The target is an LtfC/p132/Gp6 beta-sandwich domain-containing protein from an unclassified Caudoviricetes phage, possibly just one domain of it. The site is mostly loops plus a little strand, and the binder is a 117-residue nanobody, numbered sequentially rather than by an antibody scheme.

Target: MKVSRAVTLGRRAGRLNLELETGAQFVDALQLQAGPNDPEGVTEGTPLDWPDGTESWIVVTNKASRAEQRWDSIILQSWMRWQVQSDLVDLVSREAWAELWIKYDGAEPILWAEGPVSWT

Starting nanobody: QVQLQESGGGLVEAGGSLRLSCLGSGLEFRIYTMGWFRQAPGKEREFVASITGFEGKTNYADSVKGRFTISRDNAKNTVYLQMSSLKPEDTAVYYCAGRLLGFDLVWGQGTQVTVSS

Computed backbone of the complex, before any changes:
Amino acid sequence: MKVSRAVTLGRRAGRLNLELETGAQFVDALQLQAGPNDPEGVTEGTPLDWPDGTESWIVVTNKASRAEQRWDSIILQSWMRWQVQSDLVDLVSREAWAELWIKYDGAEPILWAEGPVSWT
Amino acid sequence: QVQLQESGGGLVEAGGSLRLSCLGSGLEFRIYTMGWFRQAPGKEREFVASITGFEGKTNYADSVKGRFTISRDNAKNTVYLQMSSLKPEDTAVYYCAGRLLGFDLVWGQGTQVTVSS
């Protein structure tokens, strides 16, 4: 199972390609890395830790039924990680839309990336 | 969205001091890492200094350590660069930049600093 991201960290938020497989868990991760001209003065590609208290989640919306699921990540250091059981994955329609949200501590949630669900 | 406007540039004699300001507009200014970059004619843009939003952690380029001080006032949505012991080599356009983690940099328009010998 894979998550495909079109967004490079240190750049503007962009497109999400969420790849799912019928009958399988969704297990994937994203690593935050420095972009070019990082204002912390680190080299492009250097892992950057998420600030303490950061939350992230994926909202998957079935287009026809409008049913929604929220899949919370576990954040550790530079990583966001998901593990979603196959019974929940199998409820996602073929025409679903995915949104990746980030919330920094004490701040409003921000839509970081969005895109269609695709199936393998 | 954060928009950035620099001020405080000008002509200053070598050994002198200058304070740059960068006014940000945006609801979440305090969570941005703010920084200064500079670009001299014919050179690539280079990192000068930064300050994080959450912890106020500062970083400096080796070329400016001990001479420049970055600070921020979140109540005024402003980041400052206090420049001291200025050298002709510090002559450049100075750019304010802001980064929300996971997003592209937001850039100001730049302010000219010219250090005469």

Every structure here is computed rather than measured, as is every verdict on whether a change helps or hurts binding. Substitutions are always on the binder, and each mutant is built on and compared with the current lead, initially the starting sequence.

T33I with L105H is a probable impairment, so the starting design stays. Binder T33 in CDR1 and L105 in CDR3 both rest on target P39, with L105 also reaching N37. The mutant cannot be docked reliably, so crowding or misplaced polarity around that proline is only a guess.

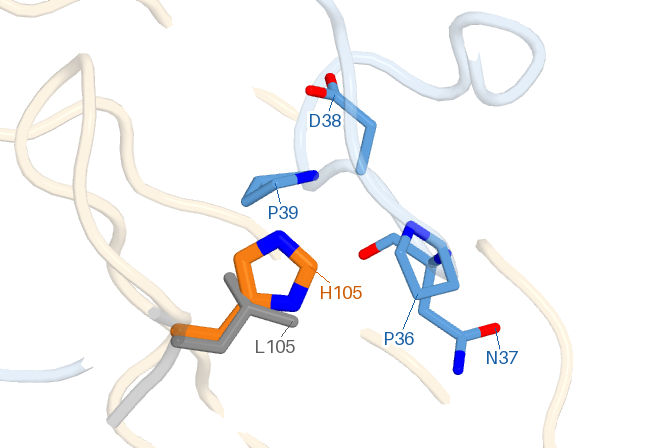
L105H near target N37, D38 and P39, with the old side chain gray, the new one orange and the target blue. Each close-up shows one of several predicted models, with close polar atoms joined by dashes; the text goes by what most predictions agree on, which may be fewer bonds.

The predicted effect of I31L with G35A is favorable, and this becomes the current lead. In CDR1, leucine keeps isoleucine's contacts with target Y104 and A107, while alanine adds a methyl against target P39, where glycine made no steady contact. Framework F37 lets go of P39, and F47 of target E40 and G41. Filling a small gap beside the proline may outweigh that, though neither substitution is tested alone.

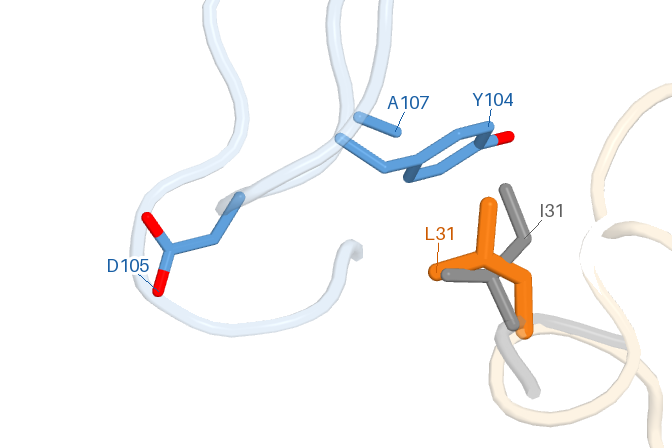
I31L beside target Y104, D105 and A107.

For E28D with R30Y, the prediction is a loss of affinity. Binder position 28 only grazes the target either way. R30, also in CDR1, hydrogen bonds to the backbone of target D105 and G106, whereas tyrosine keeps only the G106 bond. Arginine's flexible reach and multiple donors probably suit this loop better. Binder T52 also loses target E40.

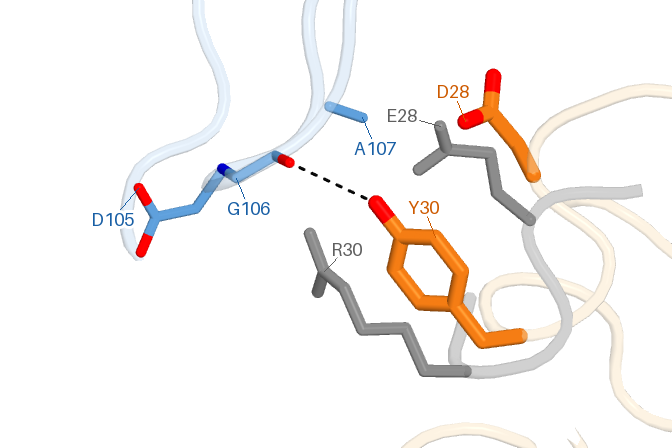
R30Y and E28D by target D105, G106 and A107.

The A35I/S50F mutant is expected to bind far less strongly than the current lead. Binder A35 and CDR2's S50 both sit against target P39, and the serine hydrogen bonds to its backbone. No credible complex emerges, but phenylalanine cannot make that bond, and both replacements add bulk where space is probably tight.

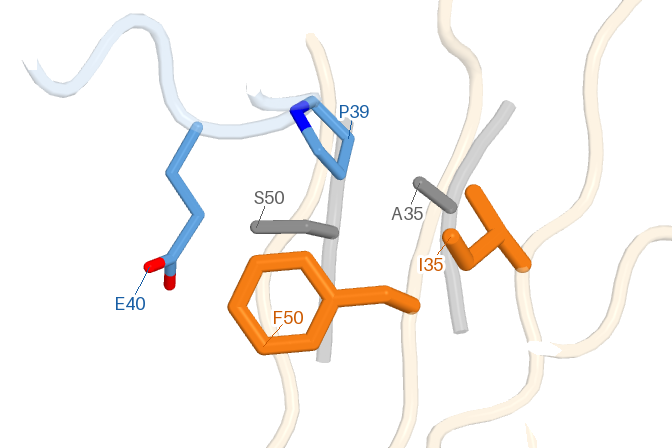
S50F and A35I next to target P39 and E40.

Together, L100V, L101P and D104E in CDR3 make a stronger predicted binder, which takes over as the current lead. Valine stays on target Y104. Proline keeps the backbone hydrogen bond to Y104 and the contact with target P51, trading target L32 for packing on W50 and Y104. Binder D104 only brushed target A6, and glutamate has no steady partner in this model. Elsewhere, binder F37 and F47 regain their lost contacts, while F47 and S50 stop packing on P39 and T52 on E40. Proline suits aromatic neighbors and may stiffen the loop, but the credit belongs to the set.

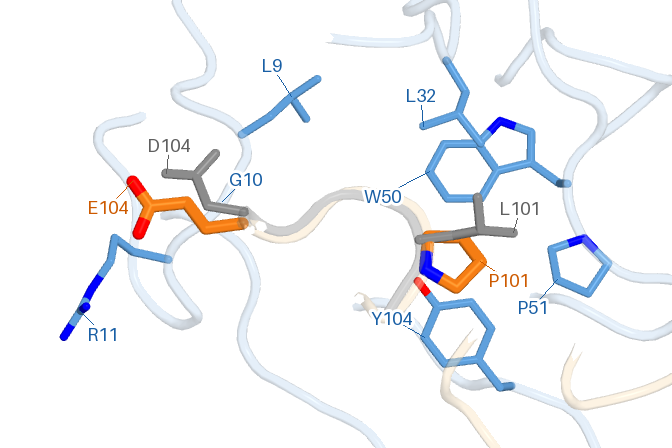
L101P and D104E with target L9, R11, L32, W50, P51 and Y104.

Introducing K57R and L105P improves modelled binding, and both carry forward into the current lead. In CDR2, arginine just reaches target E40, where lysine had no steady contact. Proline keeps target P39 but gives up N37, and binder L31 slips off target Y104. The contacts hardly explain the gain, although charge attraction or a more rigid CDR3 could contribute.

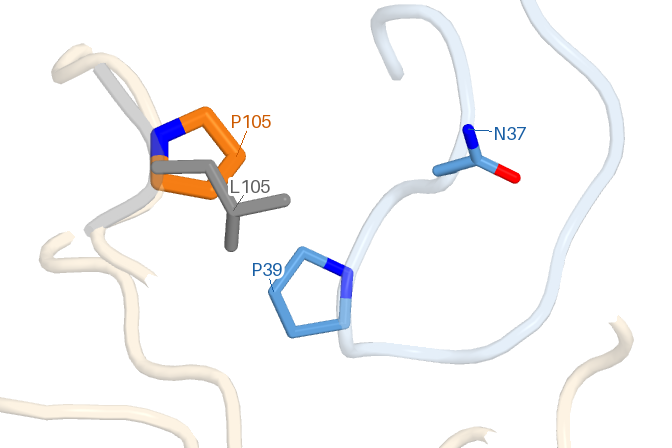
L105P beside target N37 and P39.

Y32M with A35M is probably a severe impairment. In the current lead, binder Y32 lies against target L9 and A35 against P39, while the mutant has no dependable pose. As with isoleucine, methionine may be too large for position 35, but losing the aromatic ring at 32 could matter too.

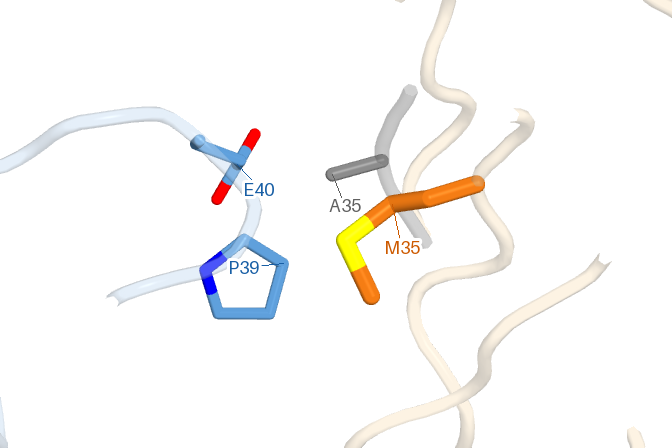
A35M near target P39 and E40.

The computed effect of R30Y with P101I is detrimental. Isoleucine keeps proline's contacts and adds target L32 and L48, and binder T33 picks up target E40. Tyrosine, however, again misses the backbone bond to target D105. Losing that bond or proline's rigidity may cost more than the extra packing returns.

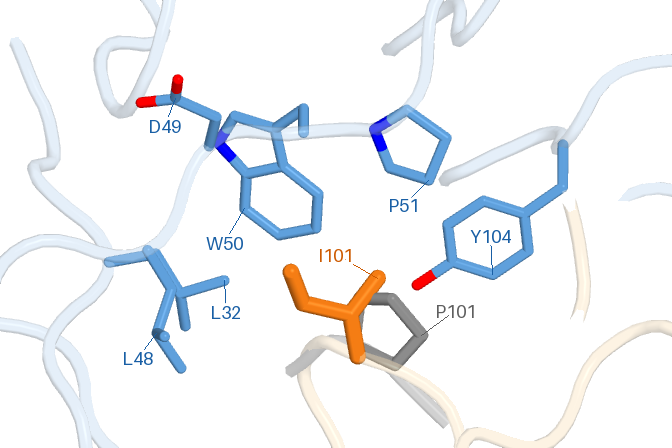
P101I among target L32, L48, W50, P51 and Y104.

For L27A with G102S, expect a large loss of affinity. Binder L27 in CDR1 covers target L9, and the backbone of G102 in CDR3 hydrogen bonds to target W112. The mutant's placement is too uncertain to read contacts from. Alanine may fall short of L9, and serine may disturb a loop shape that needs glycine.

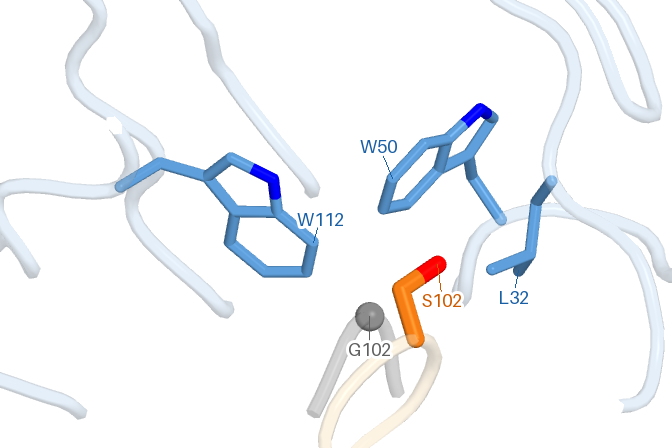
G102S near target L32, W50 and W112.

The L31V/R57Y mutant seems, in the model, to bind much less strongly than the current lead. Valine touches target Y104 instead of A107, which binder E28 now contacts, and tyrosine loses arginine's glancing approach to target E40. These shifts look small for such a drop, though the missing positive charge may play a part.

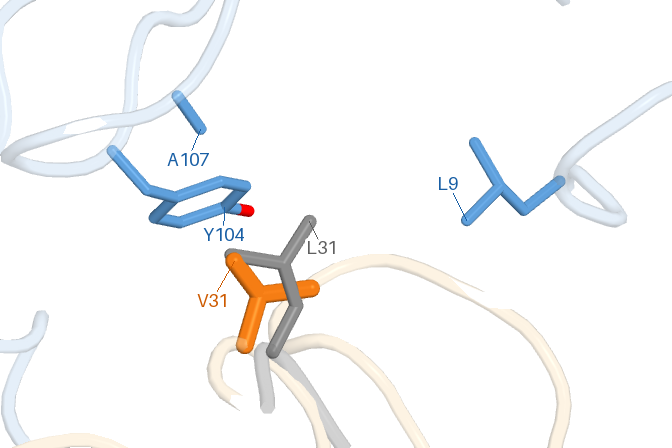
L31V with target L9, Y104 and A107.

F54V with P101G leaves a much weaker predicted binder. F54 in CDR2 lies against target P51 and Y104, and valine holds neither. Glycine keeps the backbone bond to Y104 but none of proline's packing. Binder R30 loses its bond to target G106, and binder E104 loses a backbone bond that it makes to target V7 in the current lead. New contacts from binder T33, R99 and F103 apparently cannot make up for stripping this hydrophobic patch.

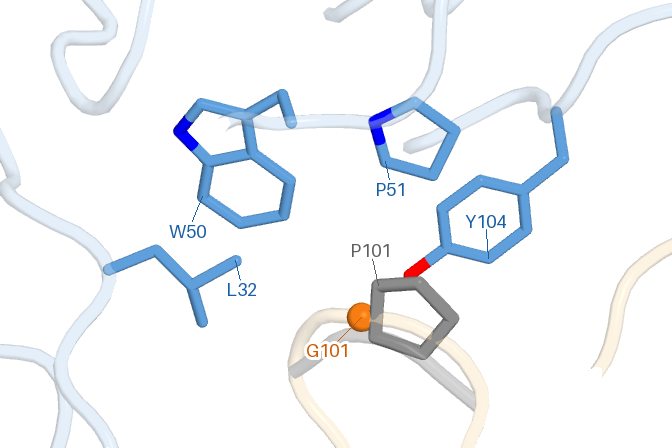
P101G beside target L32, W50, P51 and Y104.

Introducing R30S, E55D and P101L sharply impairs modelled binding. Serine loses arginine's bonds to target D105 and G106. Shortening binder E55 in CDR2 removes a close like-charge approach to target D52, which ought to help, but any benefit is hidden. Leucine keeps P51 and the Y104 backbone bond, yet packs on target L32 and L48 rather than W50 and Y104. Binder E104 also leaves target A6 and V7, so the damage may be spread across CDR1 and CDR3.

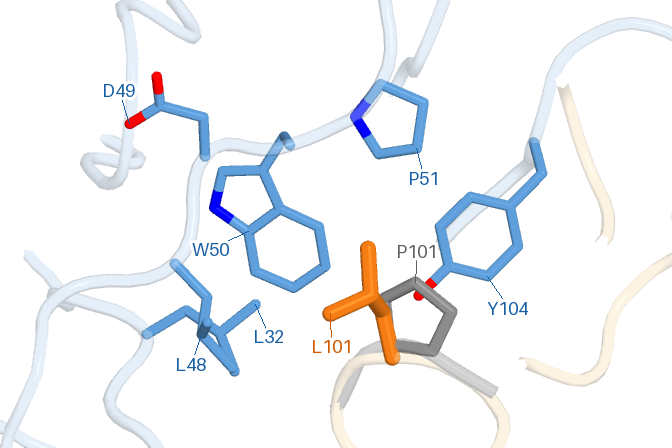
P101L among target L32, L48, W50, P51 and Y104.

L27F, F54K and V106I together are a probable impairment. Phenylalanine at 27 loses target L9, as does binder Y32, and isoleucine in CDR3 drops valine's faint touch on target T8. Lysine exchanges packing on target P51 and Y104 for a salt bridge with target D105. Binder P101 also stops packing on W50 and Y104, although L31 and F103 move onto the latter. The salt bridge seemingly does not repay the lost hydrophobic contact.

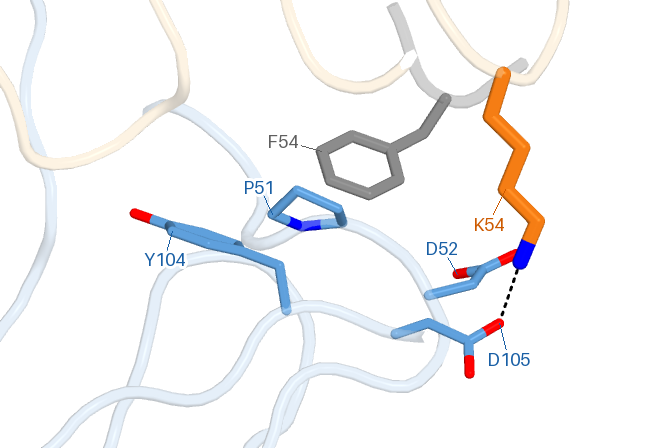
F54K near target P51, D52, Y104 and D105.

The predicted effect of F54L with G102H is strongly detrimental. Leucine only skims target P51 and misses Y104. Histidine looks busy, touching target I102, Y104, I110 and W112 and hydrogen bonding to Y104, but glycine's backbone bond to W112 is gone. So are binder P101's bond to Y104, Y32's contact with target L9 and F103's with target V7. The new side chain may be pushing CDR3 out of place.

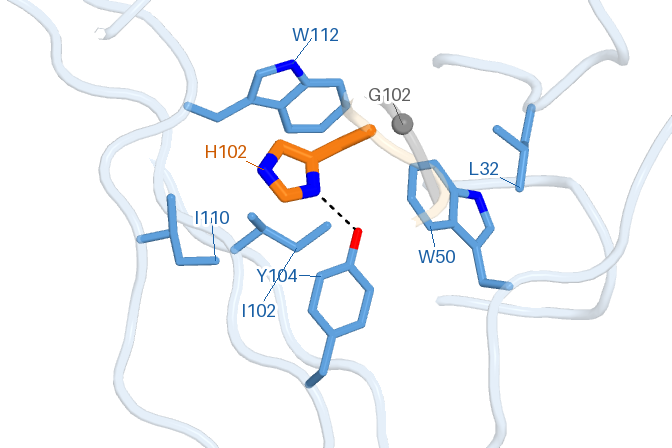
G102H among target W50, I102, Y104, I110 and W112.

For F54Y with V106F, the computed outcome is lower affinity. Tyrosine retains target P51 and Y104 and adds D105, while phenylalanine at 106 packs against target T8 and L9. Nothing in these added contacts accounts for the decline.

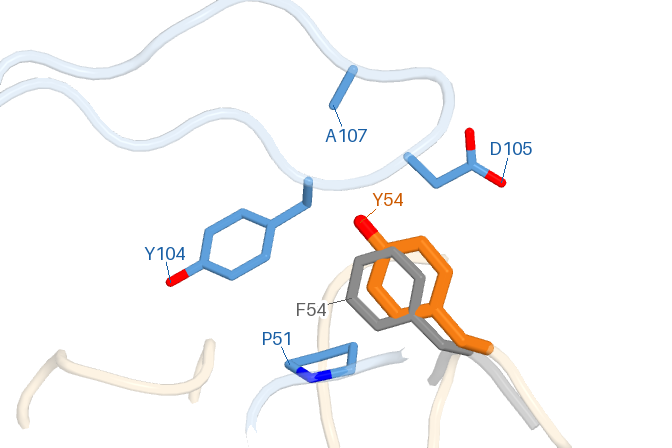
F54Y beside target P51, Y104, D105 and A107.

The L31F/Y32K/F54A mutant is expected to bind far less strongly than the current lead. Phenylalanine at 31 keeps target A107, but lysine abandons target L9, and alanine reaches neither P51 nor Y104. Binder R30 loses its bond to target D105, and binder E104 comes away from target A6 and V7. Removing aromatic cover from both hydrophobic patches is the likely cost.

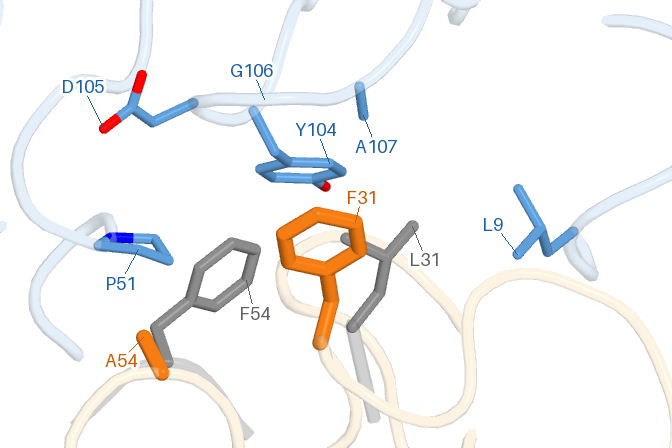
L31F and F54A with target L9, P51, Y104 and A107.

The best design overall is the lead reached with K57R and L105P, which also carries I31L, G35A, L100V, L101P and D104E. It is predicted to bind far better than the start, with moderate confidence in the interface.

Final nanobody: QVQLQESGGGLVEAGGSLRLSCLGSGLEFRLYTMAWFRQAPGKEREFVASITGFEGRTNYADSVKGRFTISRDNAKNTVYLQMSSLKPEDTAVYYCAGRVPGFEPVWGQGTQVTVSS

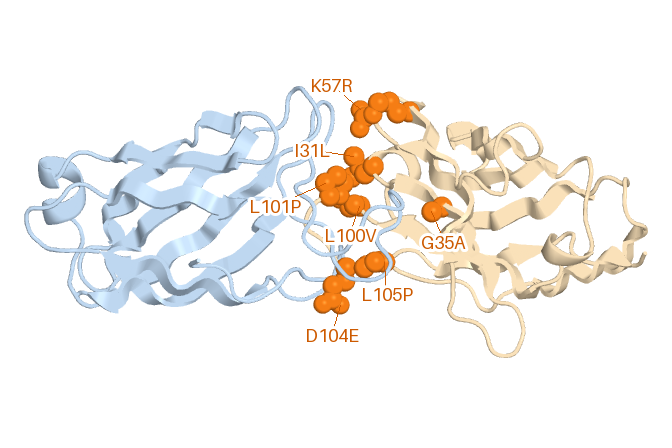
The whole final complex, with the target pale blue, the binder pale orange and the side chains that differ from the start as orange spheres.

Since the substitutions come in groups, these preferences are inferences. Around target P39, the predictions favor compact binder residues: T33, A35, S50 and P105. Framework F37, F47 and W107 line the same target loop, while binder R99 forms salt bridges with its D38 and E40, and N59 bonds to the E40 backbone.

On the target's W50, P51 and Y104 patch, they favor phenylalanine at binder 54 and proline at 101, with V100 alongside. Glycine at 102 preserves the backbone bond to target W112, and binder F103 covers a hydrophobic surface that includes V7, I110 and W112. In CDR1, they favor arginine at 30 for the target's D105 and G106 backbone, leucine at 31 against A107, and L27 and Y32 over L9.

The predictions argue against anything bulkier than alanine at binder 35, a side chain at 102, replacing R30 or F54, and giving up backbone hydrogen bonds for extra packing.